User: The target is group 1 truncated hemoglobin from Pseudorhodoplanes.

Target sequence: MRRSLYDSIGGFGTISKIVLSFYGKVLESEDAAPYFADVDMQQLIDHQTKFICSLLGGPASFTDDQIRLAHRSINVTDDAFNHIAALFVEALNDAKLPAADIDAIAKAFEAKRPLIVPR

Starting minibinder: MFNFIDLEMSDEEFAKAMQKAFRKFLAKFIEENGDDEEDKEELASDYSKLFNAARRLRRRRRQQ

Predicted complex (target, then binder):
């Protein structure tokens, strides 16, 4: 599946645009912004672009262990995760991706919940 | 290195840091995706929204 979804939506170029739109939405949200406000802005955009590329089967640089480590101290709740996921879907819709692609991307994002939300 | 809520950084220093970060992001985008004017305009617009959101966040944090 790696080649089909990443390539089909436009690869790195499309993902870069989505990430920038997503973080604009996140920083406008009082419920989401605190989880991202302490992060180095330059690294945030670069790392999140690579994360989404990896999520969609593109050139991958993040492992599950790296995702866990990056989130270990943030204490993301399920409610916060749900809200952030909704903002991500909004950014996907703004990029005018087909509904089937948005659904597939949203499911891939949801699969990362156990890595992000602590038990 | 800076973050969105680094309140030790002045608003002017923050604006310069954000401009520098955008130039680096844009250079990498062009390297990976080509130098298309429509793409650059769209990215600049999205980045301006991000910058304004970050400014508002910094203002809210100062008032707390």
């Amino acid at each position: 599946m790696r080649r089909s979804l990443y390539d089909s939506i436009g690869g790195f170029g499309t993902i870069s645009k989505i990430v920038l739109s997503f973080y604009g939405k996140v920083l406008e949200s009082e419920d989401a912004a605190p989880y991202f406000a302490d992060v180095d802005m330059q690294q945030l955009i670069d790392h999140q672009t690579k994360f989404i590329c990896s999520l969609l089967g593109g050139p991958a640089s993040f492992t599950d262990d790296q995702i866990r480590l990056a989130h270990r101290s943030i204490n993301v709740t399920d409610d916060a995760f749900n809200h952030i996921a909704a903002l991500f879907v909004e950014a996907l819709n703004d990029a005018k991706l087909p509904a089937a692609d948005i659904d597939a991307i949203a499911k891939a994002f949801e699969a990362k919940r156990p890595l992000i939300v602590p038990r | 290195m800076f973050n969105f809520i680094d309140l030790e950084m002045s608003d002017e220093e923050f604006a310069k840091a954000m401009q520098k970060a955008f130039r680096k992001f844009l250079a990498k985008f062009i390297e990976e995706n080509g130098d298309d004017e429509e793409d650059k305009e769209e990215l600049a617009s999205d980045y301006s929204k991000l910058f304004n959101a970050a400014r508002r966040l910094r203002r809210r944090r100062r008032q707390q």

Expert: Every structure and outcome here comes from computation, with no laboratory measurement behind it.

User: What do F29H and L50R together do to binding?

Expert: Predicted binding becomes weaker, so the starting design remains the baseline. There, Phe29 in the binder's first helix rests on target Gly13, Ser16 and Lys17, while Leu50 in its second helix covers target Tyr23, Gly24 and Leu27. The variant cannot be placed reliably, but a charged arginine plausibly suits that largely nonpolar patch poorly.

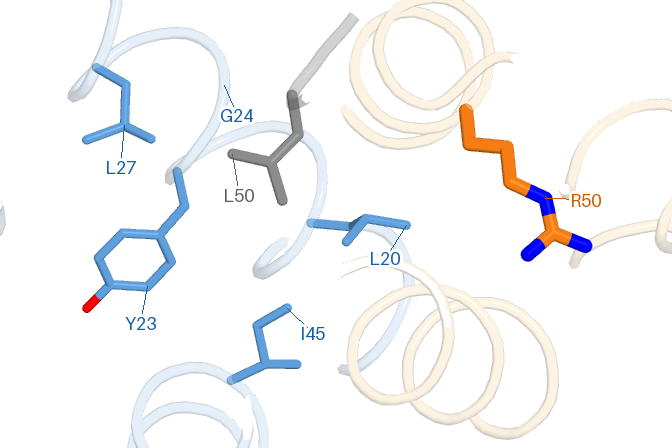
L50R overlaid on the baseline pose, with the old side chain gray, the new one orange, and target residues including Tyr23, Gly24 and Leu27 blue. The close-ups each come from a single predicted structure, whose polar contacts are dashed; the description keeps to bonds found in a majority of the models.

User: Are N33W, L50N and L57W expected to increase affinity?

Expert: No, a decrease is expected. In the baseline, binder Asn33 hydrogen-bonds to the backbone of target Gly13, and binder Leu57 touches target Ala33. The new contacts are uncertain. Two bulky tryptophans may be hard to fit, and asparagine makes binder position 50 polar.

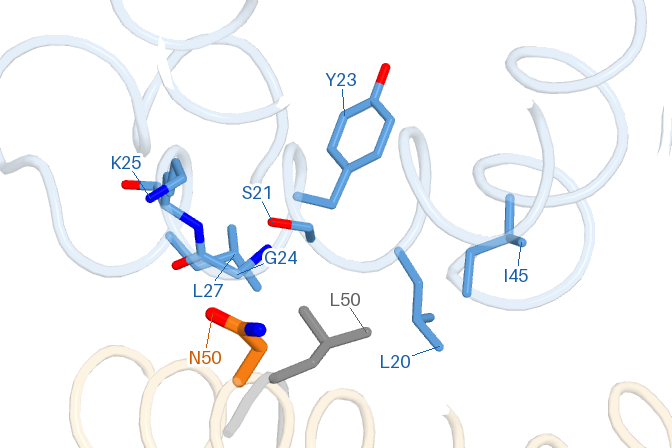
L50N on the baseline pose, near target Tyr23, Gly24 and Leu27.

User: Give me a call on A53S with A54R: keep, cut, or indifferent?

Expert: Cut; modelled binding worsens. Binder Ala53 sits against target Leu27 and Glu28, and its neighbor Ala54 only grazes that leucine. No dependable arrangement emerges for the variant, though polar groups beside the leucine could be unfavorable.

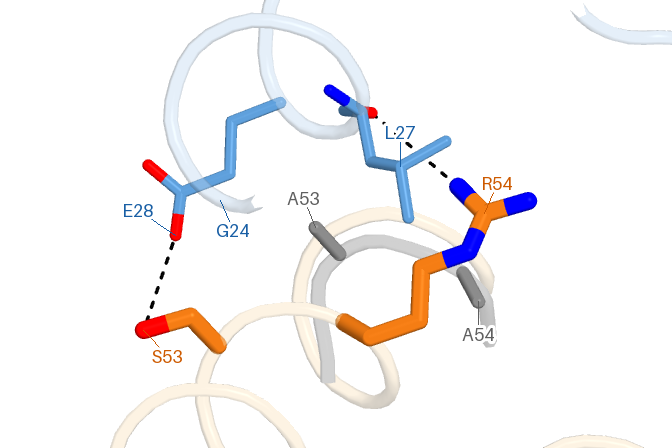
A53S and A54R with target Gly24, Leu27 and Glu28.

User: What consequence do M18D and E32P have?

Expert: Binding is predicted to weaken. Binder Met18 and Glu32, both in the first helix, lie against target Met41 and Phe12 respectively. With the variant's position unresolved, I can only infer that aspartate spoils a hydrophobic contact, that proline disturbs the helix, or both.

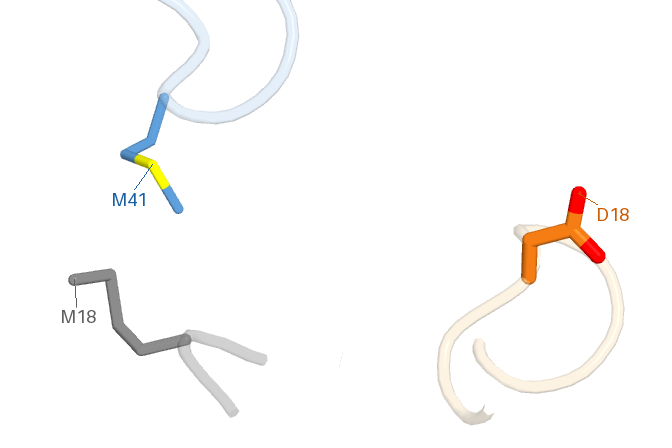
M18D on the baseline pose, beside target Met41.

User: Should A21E with A54S raise affinity?

Expert: No, it is expected to fall. Binder Ala21 has no consistent target contact in the baseline, Ala54 has very little, and the variant's placement is unclear. The contacts do not explain this loss.

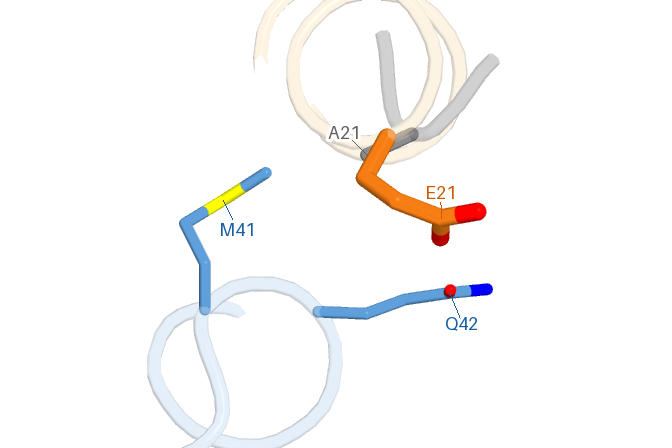
A21E on the baseline pose, near target Met41 and Gln42.

User: Keep or cut L43F with L50R?

Expert: Cut; predicted binding worsens. Binder Leu43, in the second helix, leans on target Lys17 and Leu20. The variant gives no trustworthy contacts to compare. Arginine again replaces the binder's nonpolar Leu50, a plausible cost, but this pair cannot separate the two changes.

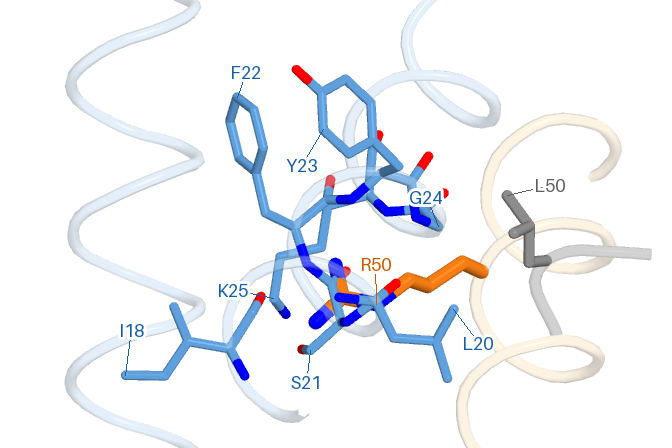
L50R on the baseline pose, near target Leu20, Tyr23 and Gly24.

User: How do M1K and A53L affect binding?

Expert: Computed binding becomes weaker. Met1, in the binder's opening loop, touches target Asp40 and Gln43. Lysine might seem a good partner for that aspartate, but no clear complex emerges to support this. Leucine may also be too large where binder Ala53 meets target Leu27 and Glu28.

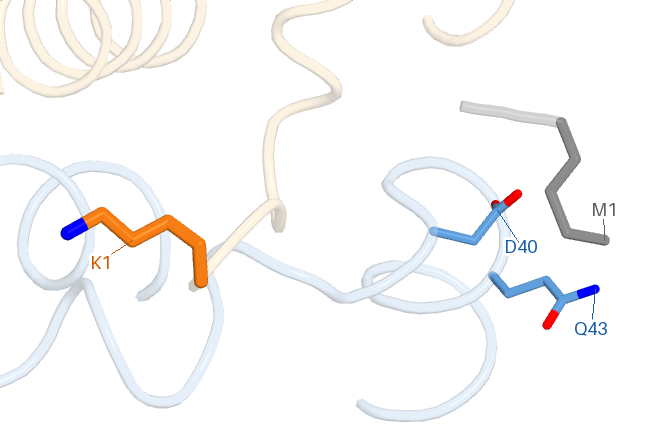
M1K on the baseline pose, beside target Asp40 and Gln43.

User: Is higher affinity expected from F2L with L57V?

Expert: No, essentially no change is expected, and the baseline stays. Like Phe2, binder Leu2 hydrogen-bonds through its backbone to target Asp40 and the backbone of Met41, and rests against that methionine. Backbone bonds need no particular side chain, which may explain the tolerance. Binder Val57 touches target Leu27, whereas the leucine reached target Ala33.

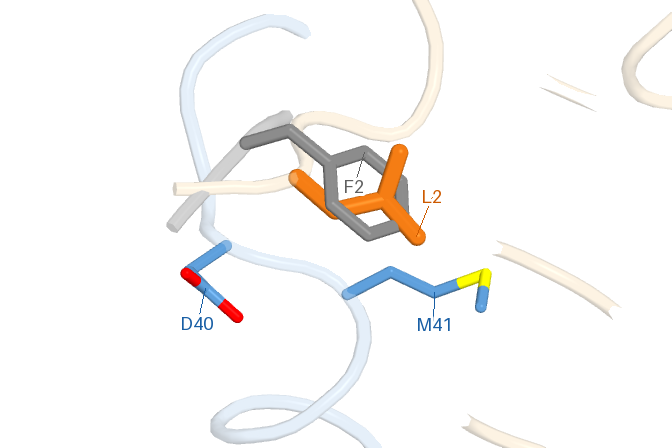
F2L with target Asp40 and Met41.

User: What is your call on M18I, F25Y and Y47Q?

Expert: Cut; binding is predicted to worsen. Binder Phe25 lies across target Ser16, Leu20 and Ile45, while binder Tyr47 skims target Leu20, Met41 and Ile45. The new geometry is uncertain. Burying a hydroxyl at position 25 could be costly, as could reshaping Met18 or removing the ring at 47.

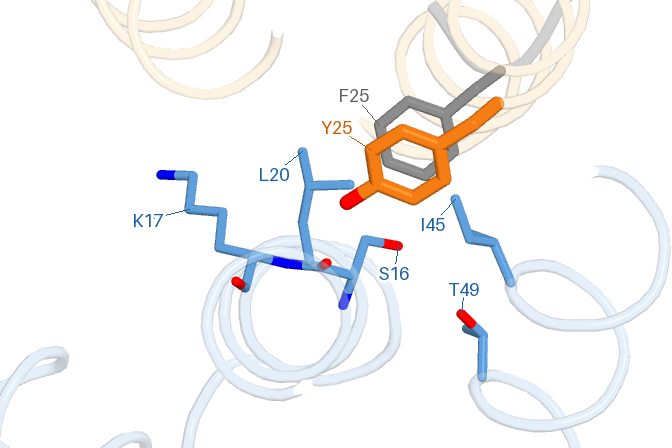
F25Y on the baseline pose, near target Ser16, Leu20 and Ile45.

User: What happens with L50K and L57R?

Expert: Modelled binding becomes weaker. Both binder leucines give up nonpolar side chains for positive charges, and the variant has no well-defined position. Every variant replacing Leu50 has lost ground, suggesting that the patch around target Tyr23 prefers a hydrophobic partner, although none changes that position alone.

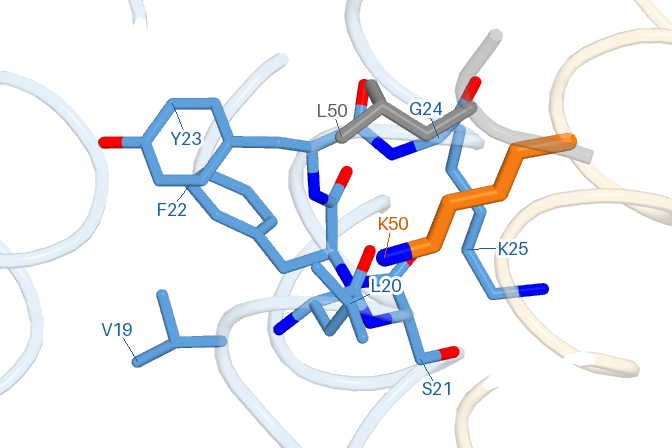
L50K on the baseline pose, near target Leu20, Tyr23 and Gly24.

User: Would I5L with A54L increase affinity?

Expert: No, a decrease is expected. Binder Ile5 meets target Ala37 and Asp38, loop against loop, and binder Ala54 lies at the edge of target Leu27. Both replacements remain nonpolar, so shape or size may be the difficulty, but the variant's contacts are too uncertain to tell.

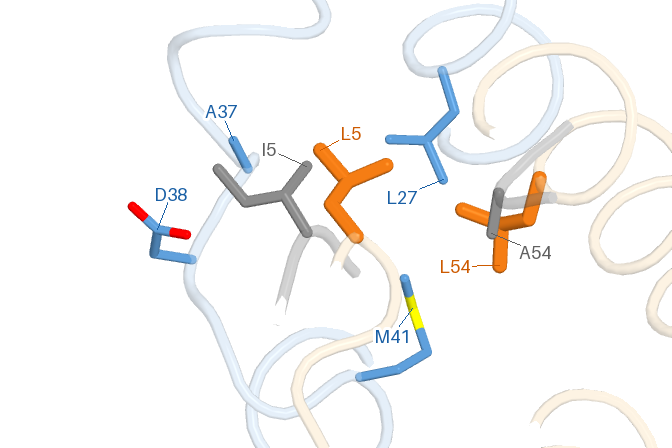
I5L and A54L with target Leu27, Ala37 and Asp38.

User: I5V with L43F: keep, cut, or indifferent?

Expert: Keep; predicted binding improves, and this becomes the baseline. Binder Val5 retains target Ala37 but lets go of Asp38. Binder Phe43 stays on target Leu20 and trades Lys17 for Ser16. Elsewhere, binder Phe25 shifts from target Ser16 and Leu20 to Gln42, and binder Lys28 reaches target Phe12.

The aromatic ring may cover target Leu20 more fully, though either change could be responsible. The result also points to L50R as the likelier liability in its earlier pairing with L43F.

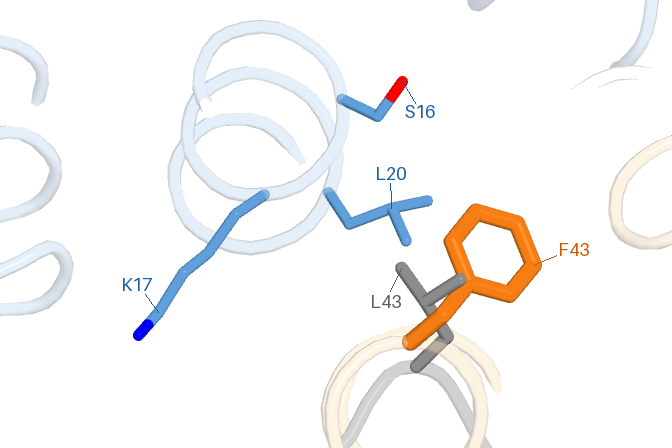
L43F with target Ser16, Lys17 and Leu20.

User: What consequence do K24L and A53G have?

Expert: Predicted binding becomes much weaker. In the new baseline, binder Lys24 hydrogen-bonds to target Gln42, and binder Ala53 fits against target Gly24 and Glu28. The variant cannot be positioned with confidence. Leucine's side chain cannot make that bond, while glycine removes a methyl group and tends to loosen helices, so both could contribute.

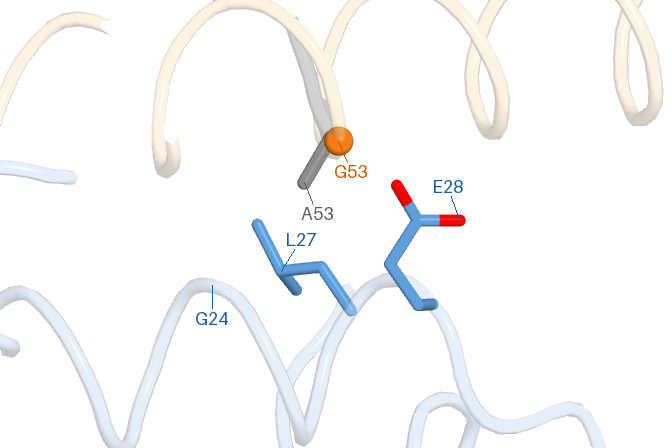
A53G on the baseline pose, near target Gly24, Leu27 and Glu28.

User: Are F4V and E32K expected to raise affinity?

Expert: Yes, a large increase is expected, and both join the baseline. Binder Val4 keeps the phenylalanine's contacts with target Leu27 and Met41, and binder Lys32 touches target Phe12 as the glutamate did. The gains appear at binder Asn3, which now touches target Val39 and hydrogen-bonds to target Asp38 and the backbone of Asp40. A smaller residue at 4 may let the loop settle closer, but the charge reversal at 32 could matter too.

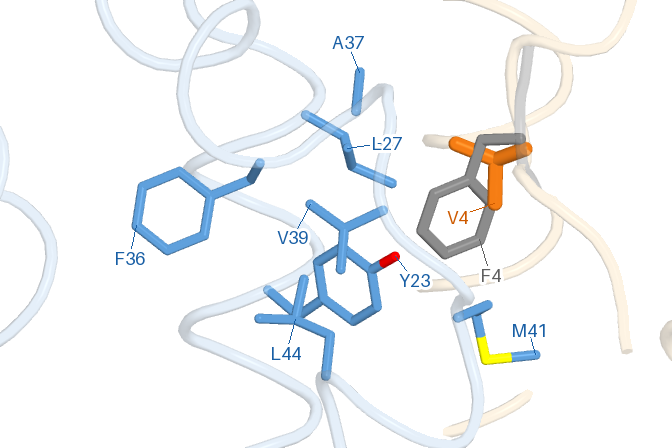
F4V with target residues including Leu27, Val39 and Met41.

User: Give me a call on M18I with Y47Q.

Expert: Cut; computed binding worsens sharply. In the baseline, binder Met18 contacts target Met41, and binder Tyr47 rests on target Leu20. No reliable complex emerges, but branched isoleucine may lack methionine's reach, and glutamine offers less nonpolar surface than tyrosine. Here the pair is unfavorable even without F25Y.

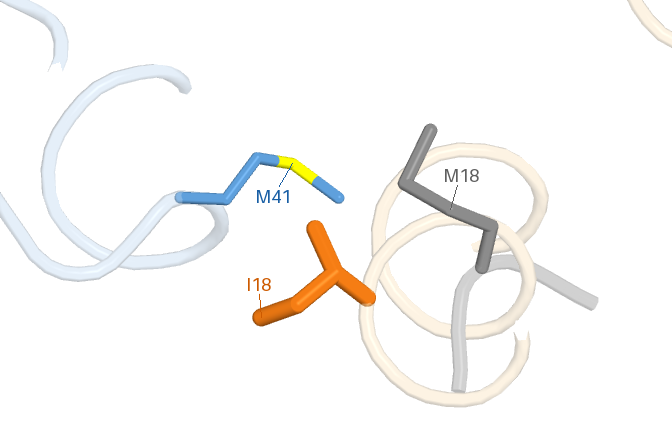
M18I on the baseline pose, beside target Met41.

User: What do M1H, F2L and D46E do to binding?

Expert: Binding is predicted to become much stronger, and all three are carried forward. Binder His1 only brushes target Asp40, where methionine made fuller contact. Binder Leu2 preserves both backbone hydrogen bonds, and binder Glu46 lies on target Leu20 as the aspartate did.

Target Lys17 gains a salt bridge with binder Asp39 and contacts with binder Phe29 and Phe43. That may outweigh binder Asn3 losing target Val39 and Asp40. F2L was part of a neutral variant earlier, but no change is isolated here.

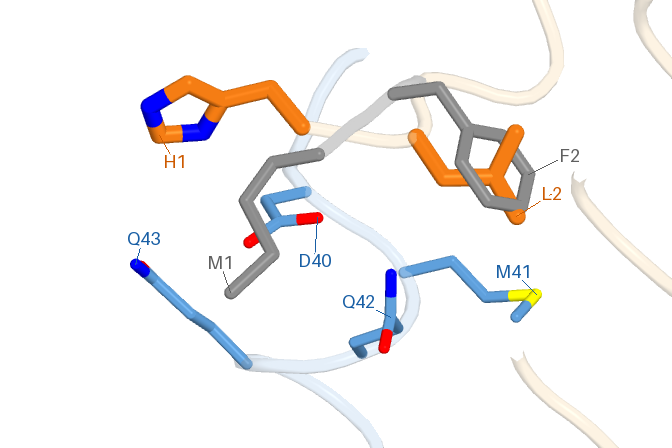
M1H and F2L with target Asp40, Met41, Gln42 and Gln43.

User: Should F29I, K32I and Y47S increase affinity?

Expert: No, a large decrease is expected. Binder Phe29 spans target Gly13 and Lys17, whereas isoleucine meets only target Ser16. Binder Ile32 retains target Phe12. Binder Ser47 scarcely reaches target Leu20, and binder Phe43 loses that leucine too. Although binder Phe25 picks it up, removing two aromatic rings probably leaves this target helix less well covered.

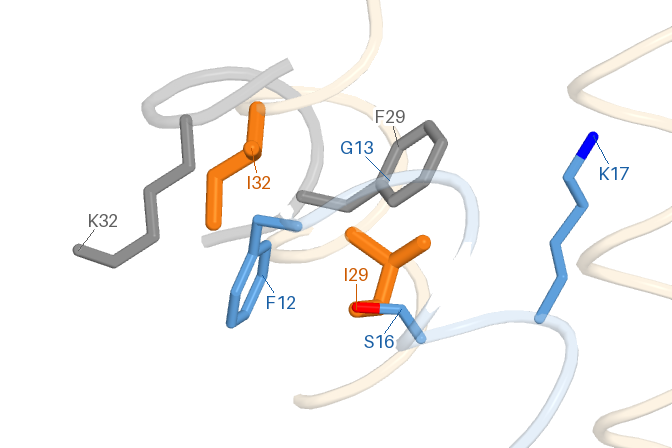
F29I and K32I with target Phe12, Gly13, Ser16 and Lys17.

User: Keep or cut L2F with F29I?

Expert: Cut; modelled binding worsens. Binder Phe2 keeps the leucine's backbone bonds, and binder His1 gains a hydrogen bond to target Asp40. However, binder Ile29 touches target Phe12 instead of Gly13 and Lys17. Binder Asn33 also loses target Gly13, and binder Asp39 loses its salt bridge to target Lys17. These losses make F29I the likelier cause, without proving it.

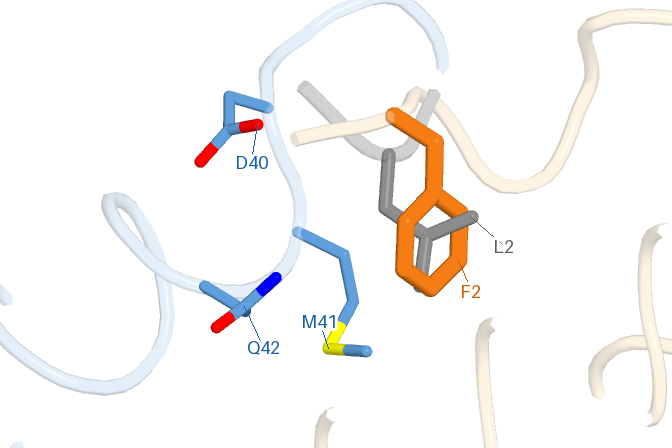
L2F with target Asp40, Met41 and Gln42.

User: Which design comes out best overall?

Expert: The baseline carrying M1H, F2L, F4V, I5V, E32K, L43F and D46E. It is predicted to bind far better than the start, with a confidently modelled interface.

Final sequence: HLNVVDLEMSDEEFAKAMQKAFRKFLAKFIEKNGDDEEDKEEFASEYSKLFNAARRLRRRRRQQ

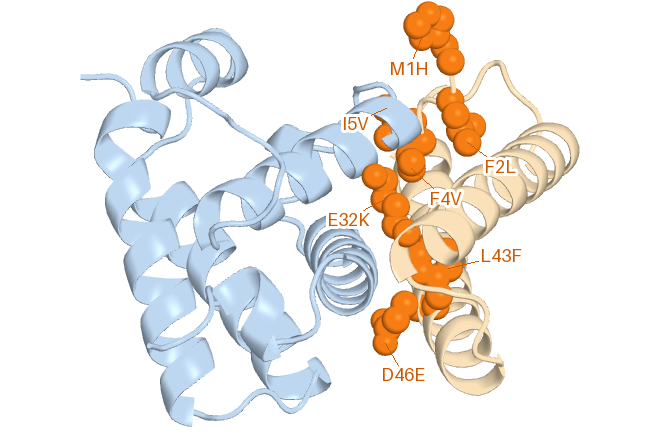
The whole final complex, with the target pale blue, the binder pale orange, and side chains that differ from the start as orange spheres.

User: What does this target want from a binder?

Expert: The predictions favor a nonpolar center with polar links around it, though changes always come in groups, so each preference is an inference. Along target Ala37 to Met41, they favor a binder loop with backbone hydrogen bonds from Leu2, a hydrogen bond from Asn3 and compact valines at 4 and 5. Binder Met18 also rests on target Met41.

On the target helices, they favor aromatic rings: binder Phe25 on target Gln42 and Ile45, Phe29 on target Gly13 and Lys17, and Phe43 and Tyr47 on target Leu20. Farther along, binder Leu50 gives target Tyr23 a hydrophobic partner, and small Ala53 fits against target Gly24.

Complementary charges line the edges. Binder Asp39 and Glu42 pair with target Lys17, binder Arg56 and Arg60 with target Glu28, and binder Lys28 with target Asp46.

In the binder, the predictions disfavor variants that make position 50 polar, remove the rings at 29 or 47, replace Met18, Ala53 or Ala54, or put proline or glycine into the contacting helices.